The starting design is a 67-residue minibinder directed at a Coprothermobacter protein of the copper amine oxidase N-domain superfamily, possibly a single domain of it. The structures and outcomes described here are unverified model predictions, not measurements.

Target sequence: MPITPAPLSIIELQIGNPVFKLNNQALLLDSPPVIKNDRTLLPIRAVVEAMGGQVNWNAEERRVDIEYRGKTVTLWIGKNTAKVNGKEVMIDPSNPNVVPEIINGRTMLPLRFVAEALGCEVKWDDATKTITILFPSY

Starting design: ESEAERQAERGLEQLNREQKASLLRNLRRQLARLGSESEYEGEDPGRRARIRMMIRMLIRMLEAEAQ

Predicted structure:
């Protein structure tokens, strides 16, 4: 008997737009996505939670801990490395200036890095400045 | 009206009726949770209040459109 593949879920985000979509549902980010150092930064909690993941903040280390379906991602404000499942990696090997930042009082994280570390496919549409994240829904 | 509010208003204008209904439901849930939930490091003392005000504004706009 063939195994039915999990249906794909789609998150759509747009630079400058604090409203994003999960499939046909609209949700709000605390701040709109921005481009800095050629990468999209945004408040990641809303996106991760929309996927069914969890986000925790450690104030002493200025650290963000993300968990999703057995995967872990750990990032530190101002640091260009992160941990994925306990292993240190660079957030963007082609651009070491890409770091998590606090912008207007909100922690902003590099979206492509986090999404890909959690096993998602990420697409960019330059004409509309839209990011599409594809992941299996369960 | 701030730049953040204008960005949010433009975002609403791109939604169809079903998507606006979903946003209204999600905003109501988010508003109910803000009183007890901690935020990321870097949030200043007034940011929760500003986010709450923006959510309330968007709810009012969506309710007005639903007539």
């Amino acid at each position: 008997m063939p195994i039915t593949p999990a249906p794909l879920s789609i998150i759509e985000l747009q630079i400058g737009n604090p409203v994003f979509k999960l499939n046909n549902q609209a949700l709000l980010l605390d701040s709109p996505p921005v481009i800095k150092n050629d990468r999209t930064l945004l408040p990641i909690r809303a996106v991760v939670e929309a996927m069914g993941g969890q986000v925790n903040w450690n104030a002493e280390e200025r650290r963000v801990d993300i968990e999703y379906r057995g995967k872990t991602v750990t990032l530190w404000i101002g640091k260009n490395t992160a941990k994925v499942n306990g292993k240190e990696v660079m957030i963007d090997p082609s651009n070491p200036n890409v770091v998590p930042e606090i912008i207007n009082g909100r922690t902003m994280l590099p979206l492509r890095f986090v999404a890909e570390a959690l096993g998602c496919e990420v697409k960019w549409d330059d004409a509309t400045k839209t990011i599409t994240i594809l992941f299996p829904s369960y | 009206e701030s730049e953040a509010e204008r960005q949010a208003e433009r975002g609403l204008e791109q939604l169809n009726r079903e998507q606006k209904a979903s946003l209204l439901r999600n905003l109501r849930r988010q508003l109910a949770r803000l009183g007890s939930e901690s935020e990321y490091e870097g949030e200043d003392p007034g940011r929760r209040a500003r986010i709450r005000m923006m959510i309330r504004m968007l709810i009012r706009m969506l309710e007005a459109e639903a007539q």

The binder's second helix lies along the target strand around Ala26, Leu27 and Leu28. Its third helix meets the target's Leu28 and Asp30, and the loop between these helices reaches the target's Arg45, Trp57, Gly105 and Arg106. Each variant is compared with the template, the best design so far, which is initially the starting design.

## Variant 1

The variant carrying Glu18→Arg, Glu41→Asp and Glu43→Arg is predicted to be the weaker binder. Binder position 18, in the second helix, loses its hydrogen bond to the target's Asn24. In the loop, Asp41 gives up packing on the target's Trp57, while Arg43 trades a backbone hydrogen bond with the target's Gly105 for contact with its Ile102 and like-charged Arg62. Lost contacts and repulsion could both contribute.

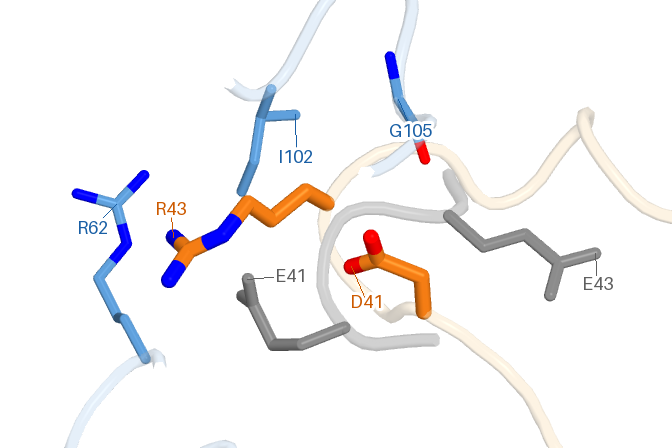
Glu41→Asp and Glu43→Arg near target Arg62, Ile102 and Gly105, with the old binder laid onto the new pose, old side chains gray, new ones orange and target residues blue. Dashes in these pictures mark polar contacts in a single prediction; the discussion ignores those that don't recur across predictions.

## Variant 2

The expectation is that Gln7→Leu with Ile51→Leu strengthens binding. In the first helix, Gln7 only grazes the target, whereas leucine packs on its Pro18 and Pro32, whose rings suit a nonpolar partner. Position 51, in the third helix, rests on the target's Asp30 either way. The proline packing is a plausible explanation, though neither substitution is tested alone. This becomes the template.

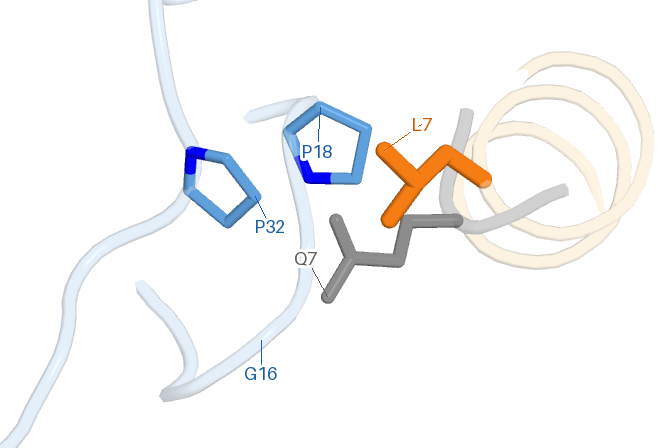
Gln7→Leu with target Gly16, Pro18 and Pro32.

## Variant 3

The binder is changed by Ser22→Gln and Asp44→Thr, and the computed result is impaired binding. In the second helix, Ser22 packs on the target's Gln25 and hydrogen-bonds to its Ala26 backbone. The longer glutamine keeps neither interaction, and the binder's Asn26 loses its hold on the same strand. Thr44, in the loop, gains contacts with the target's Ile102 and Gly105, apparently too little to compensate.

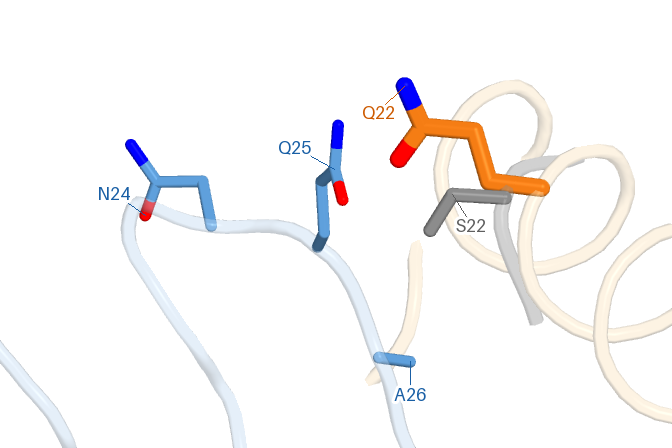
Ser22→Gln with target Asn24, Gln25 and Ala26.

## Variant 4

The variant with Leu15→Gln and Asp44→Lys is expected to lose much of its affinity. The model cannot place it reliably. The template's Leu15, in the loop before the second helix, packs on the target's Val19 and Ala26, while Asp44 only brushes its Gly105. A polar group on that nonpolar patch may be costly, as may a lysine near the target's Arg106.

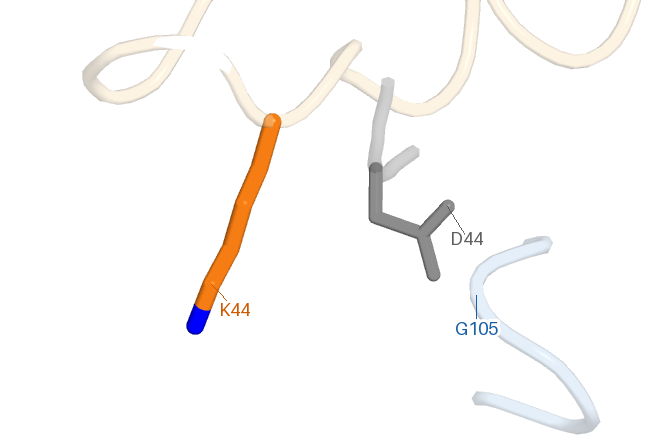
Asp44→Lys near target Gly105, with the variant laid onto the earlier design's pose.

## Variant 5

Built with Arg47→Glu and Leu58→Gly, this variant is predicted to be a far weaker binder. No dependable pose emerges. In the template's third helix, Arg47 hydrogen-bonds to the target's Ser31 and Asp30 backbone, and Leu58 packs on its Leu28. Glutamate could be repelled by that aspartate, while glycine removes the packing and tends to loosen helices.

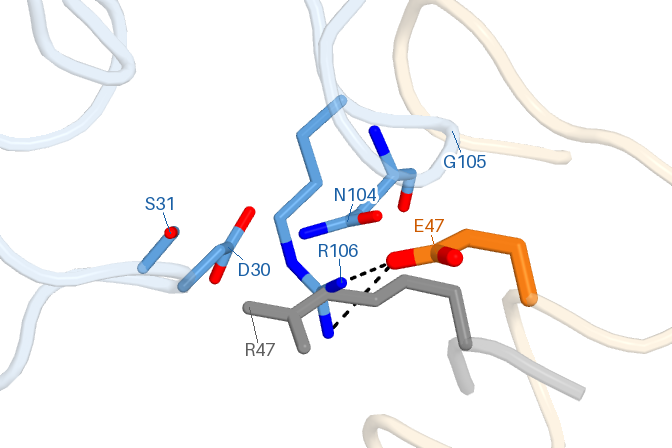
Arg47→Glu with target Asp30, Ser31, Asn104, Gly105 and Arg106.

## Variant 6

The model suggests that Arg47→Ala strengthens binding. The arginine's hydrogen bonds go, but alanine packs on the target's Gly105 and Arg106, and its backbone hydrogen-bonds to that arginine. The binder's Arg50 also gains a hydrogen bond to the target's Asn104 backbone. A small, neutral side chain probably lets the helix settle against this loop. Losing Arg47's bonds is therefore unlikely to explain variant 5 by itself. This becomes the template.

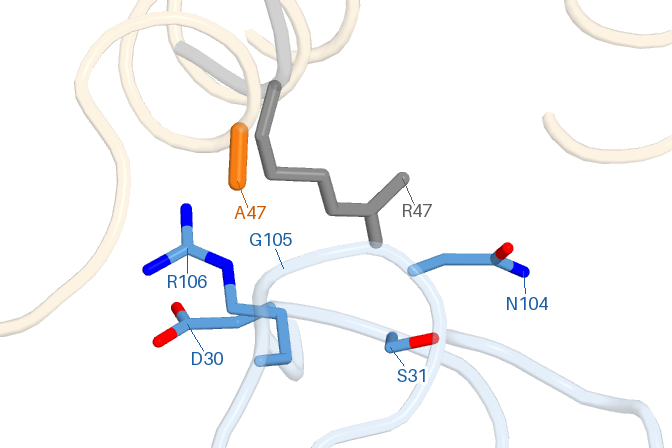
Arg47→Ala with target Asp30, Ser31, Asn104, Gly105 and Arg106.

## Variant 7

With Leu15→Met and Gln19→Phe, a severe impairment of binding is predicted. The binder has no trustworthy placement. Methionine might fit the target's Val19 and Ala26 less snugly than leucine, and phenylalanine puts a bulky ring where Gln19, in the second helix, meets the target's polar Asn24. Either could be responsible.

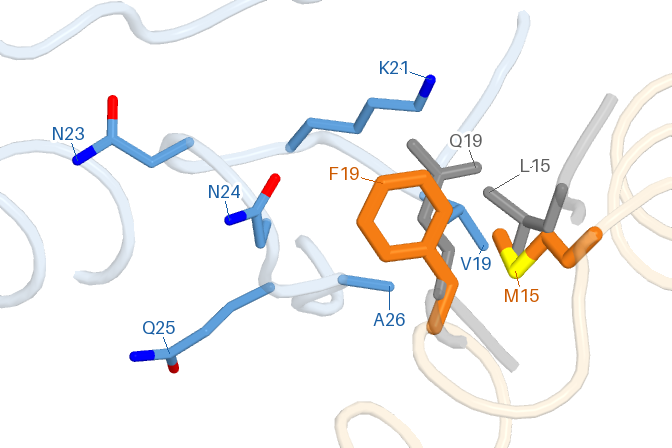
Gln19→Phe and Leu15→Met with target Val19, Lys21, Asn23, Asn24, Gln25 and Ala26.

## Variant 8

The variant combining Leu7→Phe, Arg50→His and Leu58→Ile is expected to lose considerable affinity. Phe7 keeps the target's Pro18 but misses its Pro32, and the binder's nearby Arg10 loses contact with the target's Gln14 and Asn17. The shorter His50 no longer reaches the target's Asn104 backbone, while Ile58 still packs on its Leu28. The contacts point toward positions 7 and 50 without separating them.

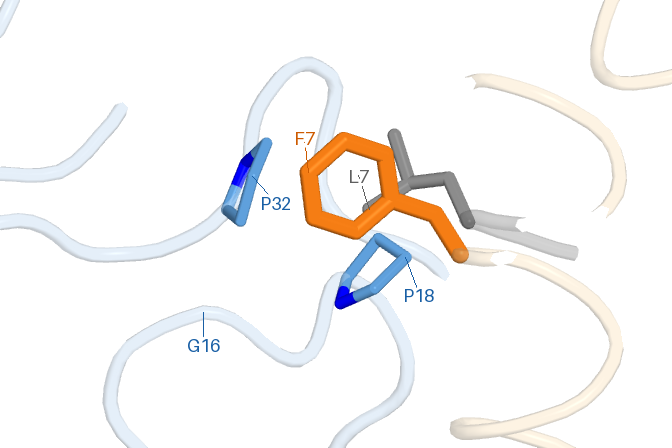
Leu7→Phe with target Gly16, Pro18 and Pro32.

## Variant 9

Made with Glu18→Gln, Gln30→Asn and Glu41→Ala, this variant is modelled as the stronger binder. In the second helix, Asn30 forms a hydrogen bond to the target's Arg45 that glutamine lacked. Positions 18 and 41 make little or no contact before or after, but shed two negative charges.

The surrounding contacts shift too. The binder's Asn26 moves its hydrogen bond from the target's Ala26 backbone to that of Leu28, and the binder's Arg33 switches its salt bridge from the target's Glu49 to Asp30. Binder Leu23 gains packing on target Val19, while binder Leu58 eases off target Leu28. No single substitution can be credited, and all three enter the template.

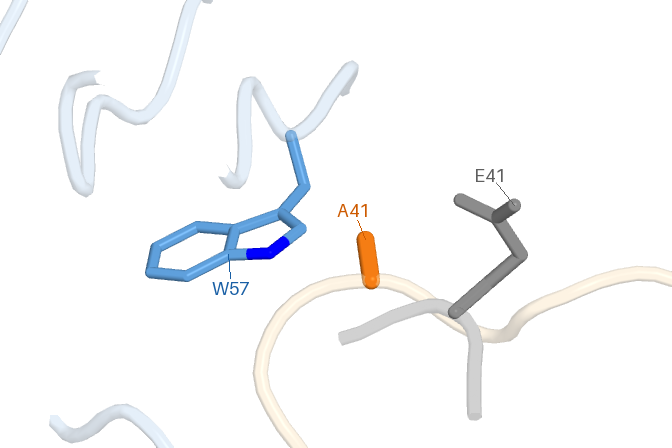
Glu41→Ala near target Trp57, with the old binder laid onto the new pose.

## Variant 10

The prediction is that Gln19→Glu with Glu43→Gly weakens binding. Glu19 turns a glancing contact into a salt bridge with the target's Lys21, but Gly43 forfeits packing and a salt bridge with its Arg106. The binder's Asn26, Asn30 and Arg33 also lose the bonds just gained. The new charge pair seems insufficient to offset this.

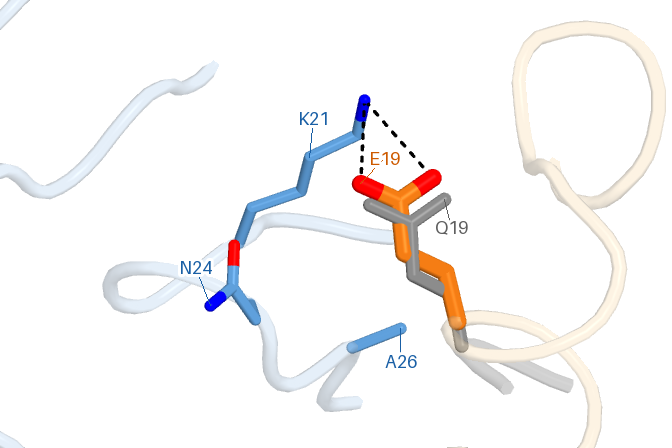
Gln19→Glu with target Lys21, Asn24 and Ala26.

## Variant 11

The binder takes Ser22→Thr and Leu58→Phe, and impaired binding follows in the model. Phe58 packs on the target's Pro18, Val19 and Leu28, a nonpolar patch that leucine hardly reaches. Thr22 stays on the target's Gln25 but loses the hydrogen bond to its Ala26 backbone, and the binder's Leu23 and Asn26 shed contacts. Disruption along the strand may outweigh the added packing.

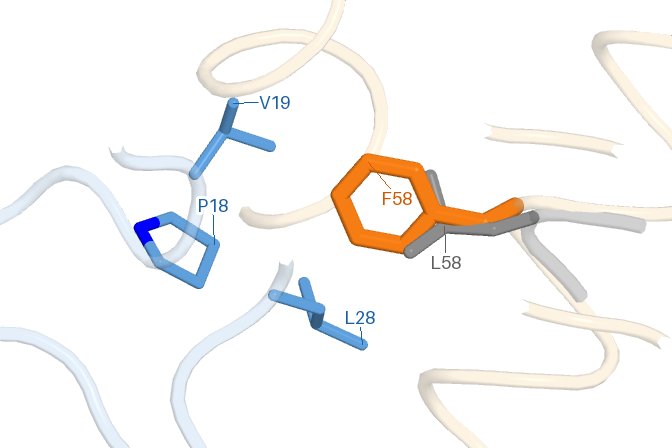
Leu58→Phe with target Pro18, Val19 and Leu28.

## Variant 12

The variant with Ser22→Thr alone is expected to lose affinity sharply. The hydrogen bond to the target's Ala26 backbone again disappears, along with those from binder Asn26 to target Leu28 and binder Asn30 to target Arg45. Threonine keeps a hydroxyl, so its extra methyl group probably spoils a close fit. The milder outcome of variant 11 suggests that Phe58 partly compensates there.

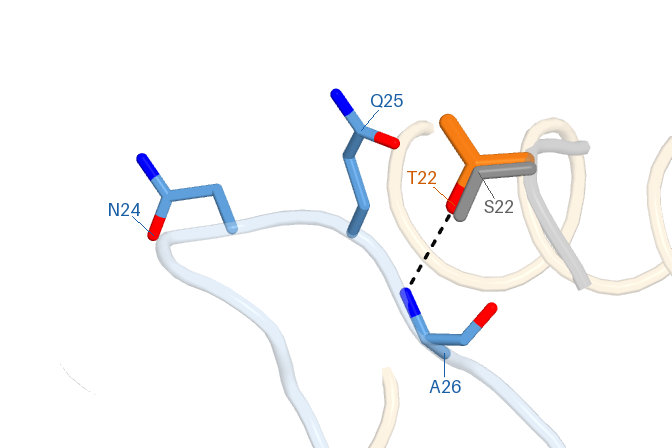
Ser22→Thr with target Asn24, Gln25 and Ala26.

## Variant 13

Derived from the template by Glu43→Gln, this variant is predicted to be the weaker binder. Glutamine still packs on the target's Arg106 and hydrogen-bonds to it and to Asp30, but cannot form a salt bridge. The binder's Asn30 and Arg33 also let go of the target's Arg45. Since the side chains are similar in size, the negative charge appears to matter.

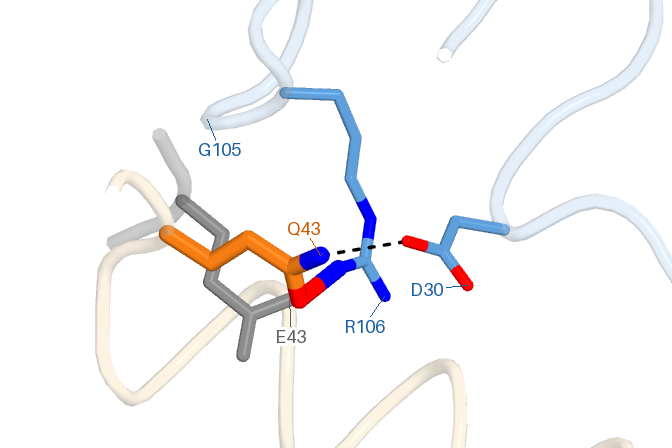
Glu43→Gln with target Asp30, Gly105 and Arg106.

## Variant 14

The expectation is that Ser22→Thr with Asp44→Asn greatly weakens binding. Thr22 brings the same losses as in variant 12. Asn44 still packs on the target's Gly105 but lacks the backbone hydrogen bond that Asp44 makes in this template. Threonine alone produces a large drop, so asparagine's share is unclear.

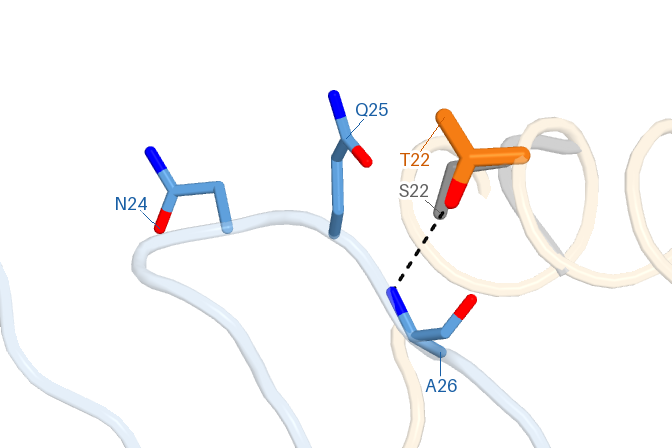
Ser22→Thr with target Asn24, Gln25 and Ala26.

## Variant 15

The binder's loop is changed by Glu43→Gly and Asp44→Asn, and the computed effect is impaired binding. The salt bridge to the target's Arg106 vanishes, and both positions merely skim its Gly105. The binder's Asn30 and Arg33 again leave the target's Arg45. This is consistent with the acidic loop helping to position the second helix.

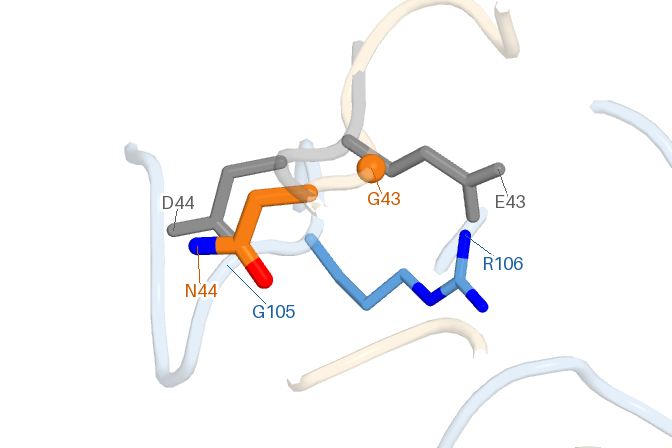
Glu43→Gly and Asp44→Asn with target Gly105 and Arg106.

## Variant 16

The Leu51→Gly variant is expected to lose a great deal of affinity. Packing on the target's Asp30 disappears, and the binder's Leu23, Asn26 and Asn30 each lose a contact. Glycine probably leaves a gap and makes the third helix less stable, unsettling its neighbor.

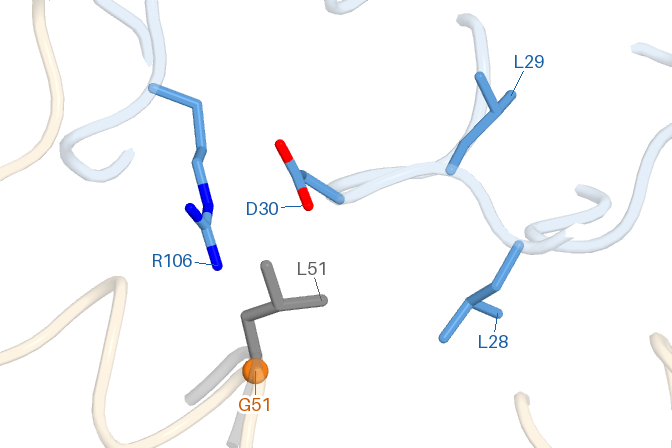
Leu51→Gly with target Leu28, Leu29, Asp30 and Arg106.

## The resulting design

The best design overall is variant 9, carrying Gln7→Leu, Glu18→Gln, Gln30→Asn, Glu41→Ala, Arg47→Ala and Ile51→Leu. Its interface is modelled with confidence, and it is predicted to bind far better than the starting design.

Final sequence: ESEAERLAERGLEQLNRQQKASLLRNLRRNLARLGSESEYAGEDPGARARLRMMIRMLIRMLEAEAQ

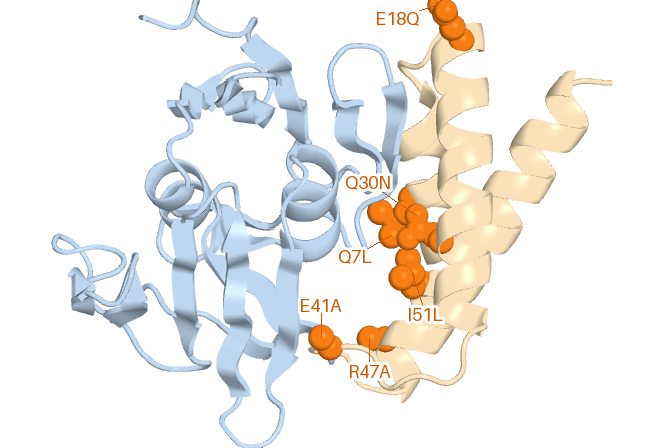
The whole final complex, with the target pale blue, the binder pale orange and side chains that differ from the start as orange spheres.

## What the target wants

The predictions favor nonpolar cover for the target's hydrophobic surface: binder Leu7 on Pro18 and Pro32, binder Leu15 and Leu23 on Val19 and Ala26, and binder Leu27 and Ile55 on Leu28. They also favor compact polar side chains along the second helix. Binder Ser22 and Asn26 bond to the target strand's backbone, and binder Asn30 to the target's Arg45, while binder Arg33 pairs with the target's Asp30.

Around the target's Asn104 to Arg106, the preferred binder has a negative charge at 43, a small neutral residue at 47 and a long hydrogen-bond donor at 50. Single substitutions argue most clearly against threonine at binder position 22, glycine at 51, arginine at 47 and neutralizing Glu43. Replacing the binder's Leu15 also looks risky, though it is only tried alongside other changes.